# Substitutions in a minibinder against a DUF5626 domain-containing protein

The binder, an 89-residue helical miniprotein, covered a patch of β-strands and adjoining loops on a DUF5626 domain-containing protein from Carnobacteriaceae. This surface mixed hydrophobic, polar and charged side chains.

Target: MKKTFLILGLAALFSFGAQEVQAEAEQTVGDQGKIVYDLEQGGTQSFVVVTPAGENMFIEVEERPNFLRTVKNGNYKISAATPGQWKAEYQITISGNKITKAYSPSMVAYTGSFTSAKLSVDNTKQATYYLKRKVSLITTSINLRAKLLTNSISISY

Starting binder: MEELFRRLKKGLARLYNLKSREEERAFIEAVIKLGGNLSEEQQEQIRWILRFMREARFKTGRQAYRYVMSLEESIGPSAAETILEALAQ

The predicted pose of the binder on its target:
Amino acid sequence: MKKTFLILGLAALFSFGAQEVQAEAEQTVGDQGKIVYDLEQGGTQSFVVVTPAGENMFIEVEERPNFLRTVKNGNYKISAATPGQWKAEYQITISGNKITKAYSPSMVAYTGSFTSAKLSVDNTKQATYYLKRKVSLITTSINLRAKLLTNSISISY
Amino acid sequence: MEELFRRLKKGLARLYNLKSREEERAFIEAVIKLGGNLSEEQQEQIRWILRFMREARFKTGRQAYRYVMSLEESIGPSAAETILEALAQ
């Protein structure tokens, strides 16, 4: 039978050290908020960052299958989450070295709530999912942004 | 607790040694199957948590344990237990 780990109840007493767990996460890419997806490598690339507020953020850019890729164009899914608290994602189409479309926005708040959300192609080189999230009395902007560069997509938030 | 942390460290090593997205997906889906009766929301949370842990590269079983337990209030005891049991196998 499933053995309920009584240990889990005792471990709740150690949960107050969540910041210690964050401190052990290694920043692999994205110095000073520089998260760079390599278009030449492609595929799925993932990034762990610690925000100025000390929260973990997991960012992922995934190259999507595209039956319209007769040239070097594609669809990419940009996702971000603080696990256990929220997640958000959207997709972009890149054609002719331009962002031509941003679509399929999705957001989930497991804690707090999203109070505003707007997905925009800001210009031919930039798309942003403008998000505001409220937890208790505090509202923060997430603004998950993709900027198209020569051989990469730069992510900021 | 020392034996649990030792087992968790071994589970982290298995997670870190995955070589492809297909292997990662298969590992995560196997973890979810161990949980039984998890809601679709809990399953999705586990997917995000395990992908995060794989990228975060926790160095000790104690660190991983504290991280998962810090999430228990938001994801529920069943989801937290599922992750820990799977990693401690």
């Amino acid at each position: 039978m499933k053995k309920t780990f009584l240990i889990l109840g005792l471990a709740a007493l150690f949960s107050f050290g969540a910041q210690e767990v964050q401190a052990e996460a290694e920043q692999t890419v994205g110095d000073q908020g520089k998260i760079v997806y390599d278009l030449e490598q492609g595929g799925t690339q993932s990034f762990v960052v610690v925000t100025p507020a000390g929260e973990n953020m997991f960012i992922e850019v995934e190259e999507r299958p595209n039956f319209l890729r007769t040239v070097k164009n594609g669809n990419y899914k940009i996702s971000a989450a603080t696990p256990g608290q929220w997640k958000a994602e959207y997709q972009i189409t890149i054609s002719g070295n331009k962002i031509t479309k941003a679509y399929s926005p999705s957001m989930v708040a497991y804690t707090g709530s999203f109070t505003s959300a707007k997905l925009s192609v800001d210009n031919t080189k930039q798309a942003t999912y403008y998000l505001k999230r409220k937890v208790s009395l505090i509202t923060t902007s997430i603004n998950l942004r993709a900027k198209l560069l020569t051989n990469s997509i730069s992510i900021s938030y | 607790m020392e034996e649990l942390f030792r087992r968790l460290k071994k589970g982290l090593a298995r997670l870190y040694n995955l070589k492809s997205r297909e292997e990662e997906r298969a590992f995560i889906e196997a973890v979810i199957k161990l949980g039984g009766n998890l809601s679709e929301e809990q399953q999705e949370q586990i997917r995000w948590i395990l992908r995060f842990m794989r990228e975060a590269r926790f160095k000790t079983g104690r660190q991983a344990y504290r991280y998962v337990m810090s999430l228990e209030e938001s994801i529920g005891p069943s989801a937290a237990e599922t992750i820990l049991e799977a990693l401690a196998q």

All structures and effects on binding were computational predictions, not measurements. Binder helix 3 lay across target V48, F58, A81 and P83, formed salt bridges with target E60 and K87, and reached target Y110. Helices 2 and 4 added further contacts. Each trial was built on, and compared with, the best design so far, termed the template.

## Trial 1: E41Q+Q63E

E41Q+Q63E gave a predicted tighter binder and became the template. Binder position 41, in helix 3, lost its charge but stayed against target Y110, while position 63, in helix 4, lost contact with target E24. The binder shifted, and its R21 gained a hydrogen bond to the backbone of target T44. Neither substitution could be credited separately.

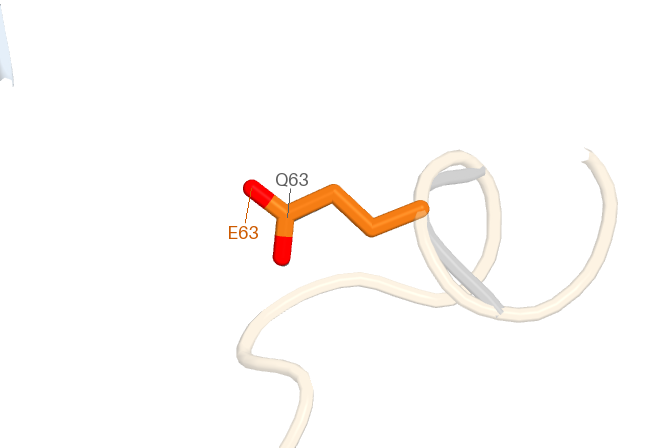
Q63E is shown with the old side chain gray and the new one orange; target residues, blue in other close-ups, are too distant to appear. In every panel, a dashed line is a polar contact in that particular model; only those that persist from model to model count as bonds in the text.

## Trial 2: I49L

The binder with I49L underperformed the template in predicted binding. Either side chain at this helix 3 position only grazed target P83, so the contacts did not explain the loss. The binder moved, perhaps because different branching altered its internal packing.

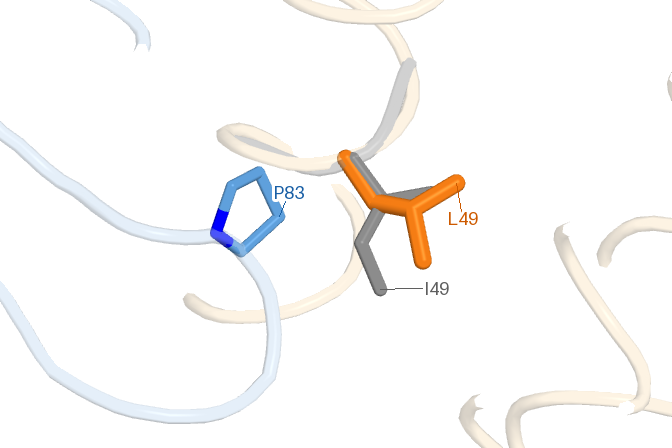
I49L is shown with target P83.

## Trial 3: R21T+L71D

Computed binding after R21T+L71D deteriorated sharply, and the variant could not be placed reliably. In the template, R21 of helix 2 lay against target T44 and hydrogen-bonded to its backbone, while L71 of helix 4 brushed target P83. Threonine may have lacked the reach, or aspartate may have put charge in a hydrophobic setting.

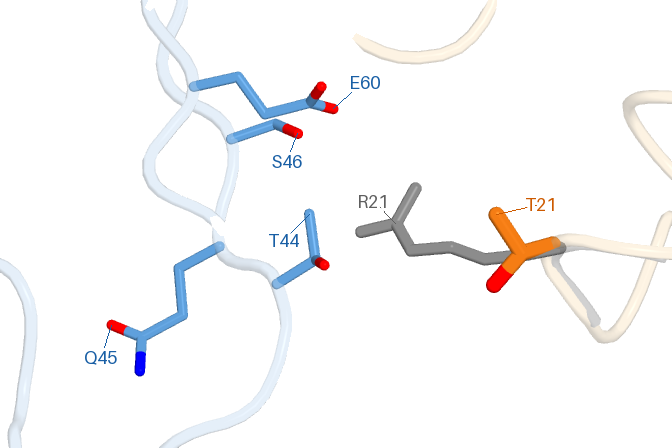
R21T is shown with target T44, Q45, S46 and E60.

## Trial 4: A26E

With A26E, binding was expected to be essentially untouched, and the template was retained. Although the pose shifted, neither residue at this helix 2 position engaged the target consistently, which may explain why the charge was tolerated.

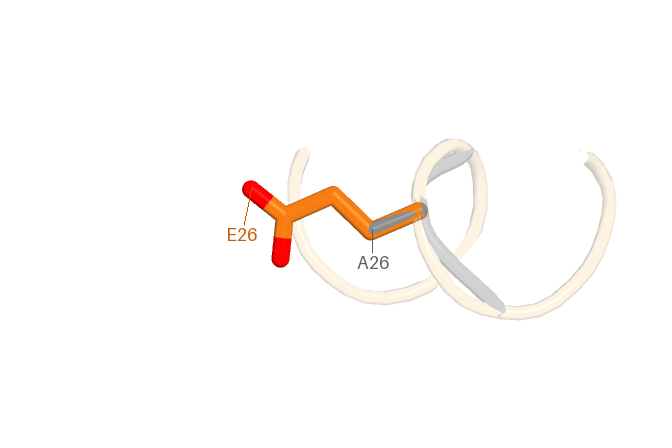
A26E is shown, with no target residue near enough to draw.

## Trial 5: R51Y+L71W

R51Y+L71W gave a far looser predicted binder with no dependable binding mode. Binder R51, in helix 3, had rested on target F58 and paired with target E60, a salt bridge that tyrosine cannot form. Tryptophan may also have been too bulky to replace binder L71 near target P83.

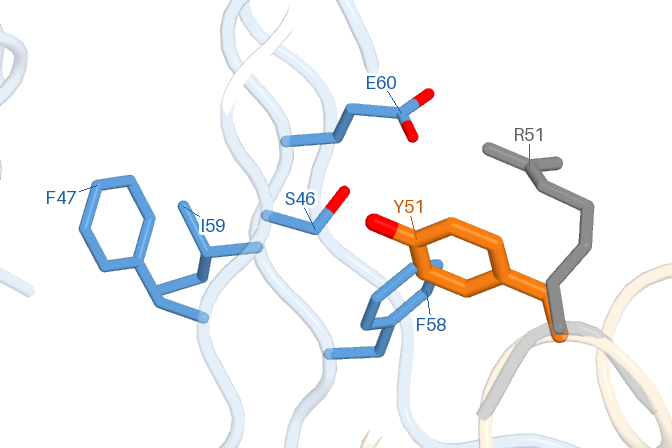
R51Y is shown with target residues including S46, F58 and E60.

## Trial 6: Q41N+K59N

The binder with Q41N+K59N fell short of the template in modelled binding. Its N41 still met target Y110, and loop position 59 had no lasting target contact before or after. The shorter amide may have fitted the ring less well, but the contacts revealed no clear cause.

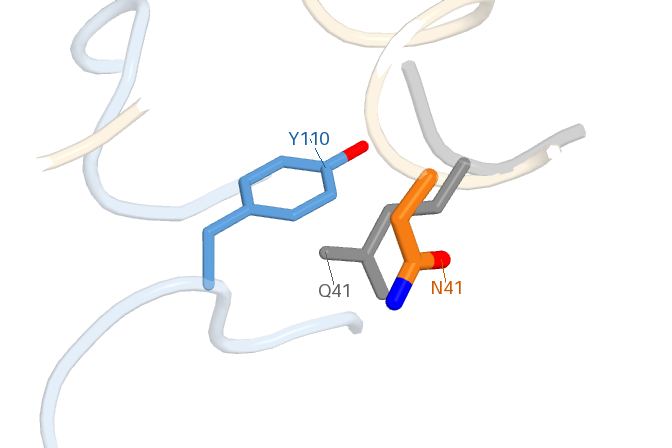
Q41N is shown with target Y110.

## Trial 7: Q41F+Y67M

Predicted binding after Q41F+Y67M worsened greatly, leaving the binder's placement uncertain. Binder Q41 had lain against target Y110, and Y67, in helix 4, had skimmed target N56 and P83. Either a hydrophobic residue at 41 or the loss of tyrosine at 67 could have been responsible.

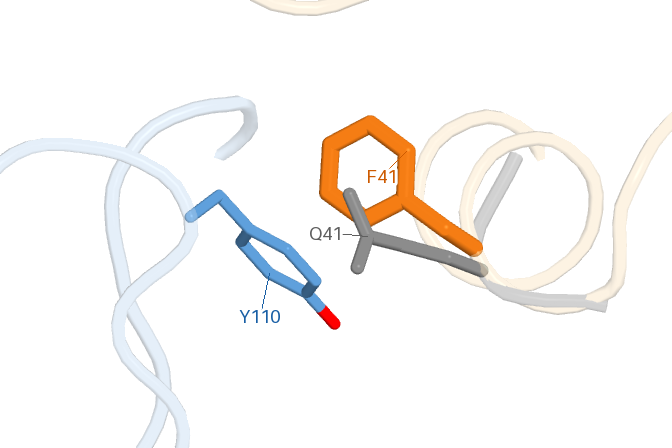
Q41F is shown with target Y110.

## Trial 8: W48D+F52W

W48D+F52W was expected to compromise binding. In helix 3, binder W48 had covered target F58, S79, A81 and K87; aspartate kept only K87, now with a salt bridge, and hydrogen-bonded to target Y110. Binder W52 retained target F58 and P83 but exchanged V48 and N56 for E60.

As the binder shifted, its R21 left target T44 and its E55 left target S46. New contacts from binder Q41 and E44 to target Y110, and from binder Q45 to the backbone of target G84, apparently did not compensate for the lost packing.

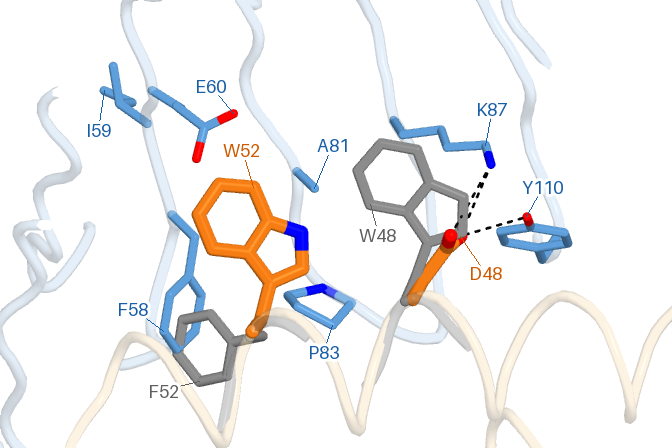
W48D+F52W is shown with target residues including F58, E60, A81, P83, K87 and Y110.

## Trial 9: Q41L+Y67A

Q41L+Y67A produced a much weaker predicted binder without a well-defined complex. Leucine replaced the amide facing target Y110, and alanine removed the ring near target N56 and P83. As in trial 7, the effects of the two positions could not be separated.

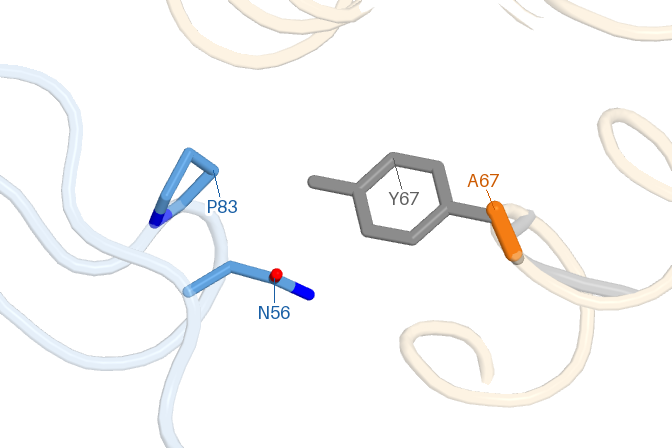
Y67A is shown with target N56 and P83.

## Trial 10: K59P+M69K

The binder with K59P+M69K was predicted to outbind the template and replaced it. The pose changed, but neither loop position 59 nor helix 4 position 69 held a persistent target contact in either design, leaving the gain unexplained. Proline may have stiffened the loop, or lysine may have suited an exposed site.

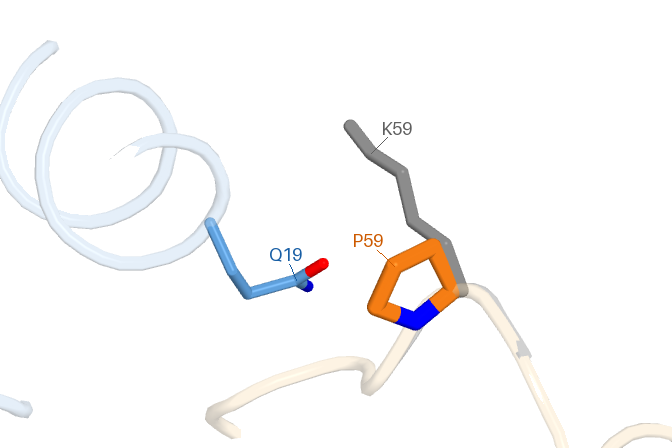
K59P is shown with target Q19.

## Trial 11: F58A+Y67H

Modelled binding after F58A+Y67H deteriorated severely, and no reliable placement emerged. The binder's own F58, in a loop, had lacked a stable target contact, and its Y67 had only brushed target N56 and P83. Such sparse contacts did not account for the loss; one or both rings may have supported the binder's fold.

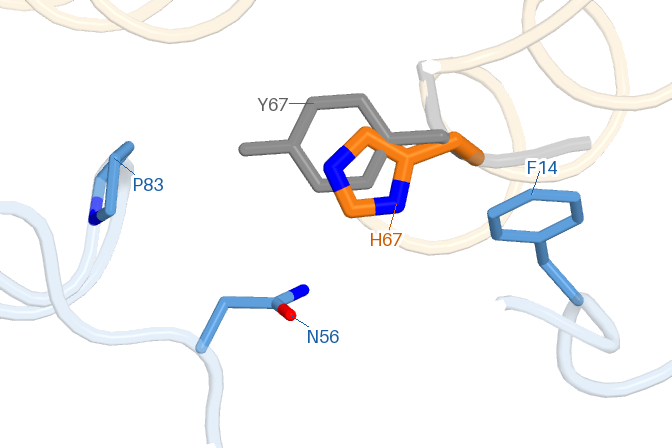
Y67H is shown with target F14, N56 and P83.

## Trial 12: R21S+R51A

R21S+R51A was expected to impair binding heavily, and the variant's orientation was uncertain. In this template both arginines formed salt bridges with target E60, while R21 also lay against target T44 and R51 against target F58. Short, neutral replacements probably left the glutamate without a partner.

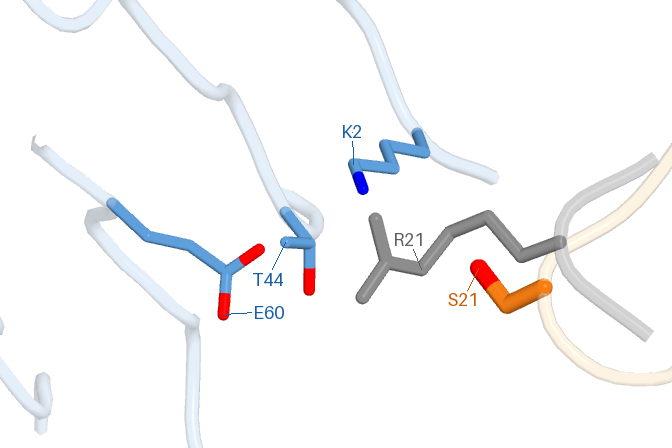
R21S is shown with target K2, T44 and E60.

## Trial 13: E55T

E55T yielded a tighter predicted binder and was carried forward. The pose adjusted, with this helix 3 threonine meeting target S46, V48 and F58 just as glutamate had. Because the substitution came alone, the gain could be assigned to it. A compact, neutral side chain bearing a methyl group plausibly suited this largely hydrophobic patch better than a carboxylate.

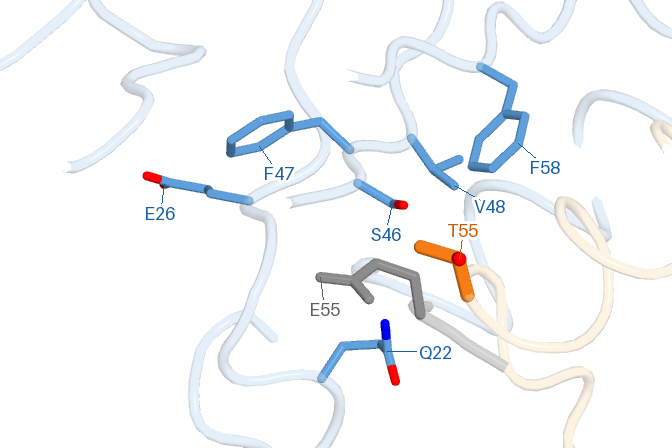
E55T is shown with target residues including S46, V48 and F58.

## Trial 14: I49K+V68W

The binder with I49K+V68W fell far below the template in computed binding and had no convincing docked position. Its I49 had only grazed target P83, and V68, in helix 4, had made no sustained target contact. Added charge or bulk may have disturbed packing between the helices, consistent with the sensitivity to I49L.

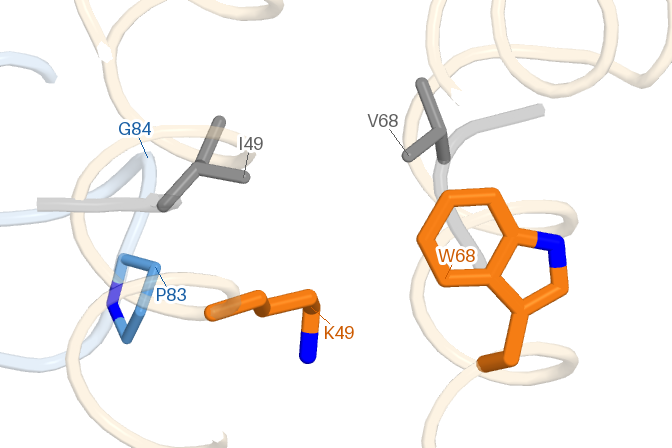
I49K+V68W is shown with target P83 and G84.

## Trial 15: R57N

Predicted binding after R57N declined. This loop arginine had lightly touched target V21 and Q22, whereas the shorter asparagine held no contact and the binder shifted. Those marginal interactions offered at most a partial explanation.

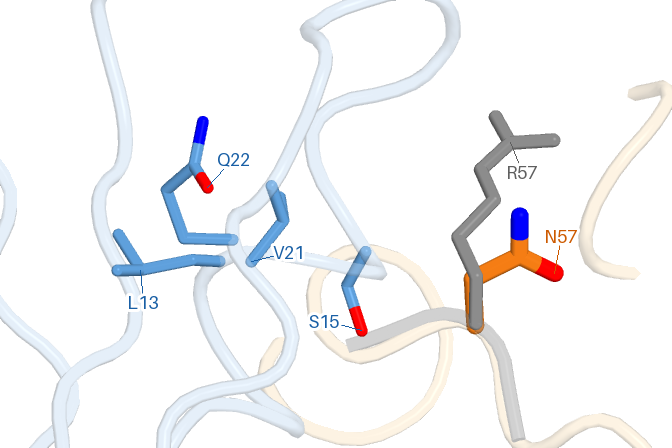
R57N is shown with target L13, S15, V21 and Q22.

## Trial 16: R21E

R21E was expected to weaken binding. The arginine had rested against target T44, hydrogen-bonded to its backbone and to target S46, and paired with target E60. Glutamate made only a hydrogen bond to T44, although binder E44 gained packing against target K87 in the altered pose. The charge reversal probably turned attraction to E60 into repulsion.

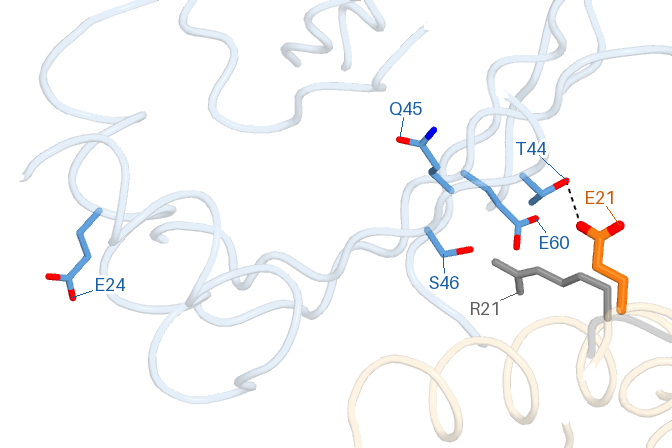
R21E is shown with target residues including T44, S46 and E60.

## Trial 17: T55S+K69M

T55S+K69M gave a looser predicted binder. The pose moved, and binder position 55 traded packing against target S46, V48 and F58 for a hydrogen bond to target Q27. This suggested a role for the threonine methyl group. Restoring binder M69 may also have contributed, although that position had no consistent target contact in either design.

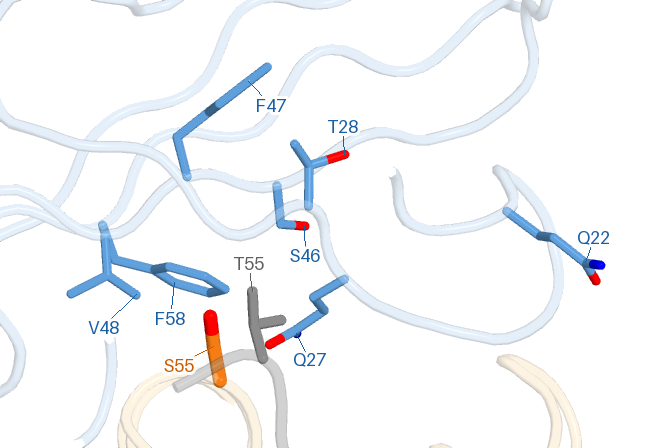
T55S is shown with target residues including Q27, S46, V48 and F58.

## Final design: E41Q+E55T+K59P+Q63E+M69K

The best design, obtained in trial 13, also carried the substitutions from trials 1 and 10. Its interface was confidently modelled, and its predicted binding was far better than that of the starting binder.

Final binder: MEELFRRLKKGLARLYNLKSREEERAFIEAVIKLGGNLSEQQQEQIRWILRFMRTARFPTGREAYRYVKSLEESIGPSAAETILEALAQ

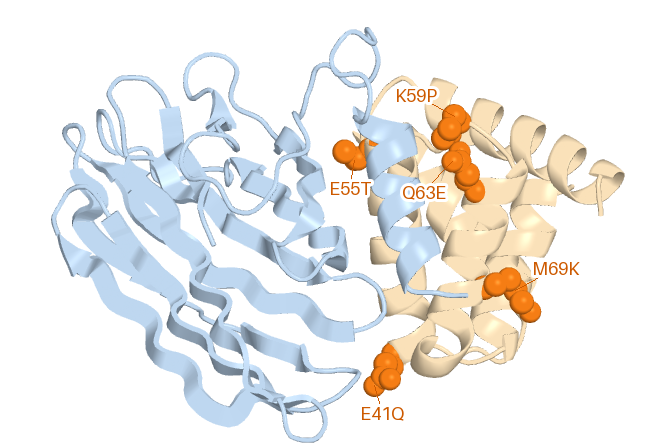
The final complex is shown with the target pale blue, the binder pale orange and side chains differing from the start as orange spheres.

## What the target wants from a binder

The predictions favored a helix presenting aromatic W48 and F52 to the surface around target F58, A81 and P83, although these binder residues were only varied together. Beside them, threonine was preferred at binder position 55, against target S46, V48 and F58, with binder A56 also meeting V48. Long, positive side chains at binder positions 21 and 51 complemented target E60. At the edges, binder E44 paired with target K87, binder Q41 and Q45 lay against target Y110, and binder S74 hydrogen-bonded to the backbone of target G84.

The predictions disfavored an acid at binder position 21, leucine at 49 and asparagine at 57. Paired substitutions argued, less specifically, against aspartate at 48, serine at 55, hydrophobic residues at 41, and replacing binder R51, Y67 or L71. Overall, they favored preserving hydrophobic packing and charge pairing over trading them for new polar contacts, and treating even lightly contacting residues with caution.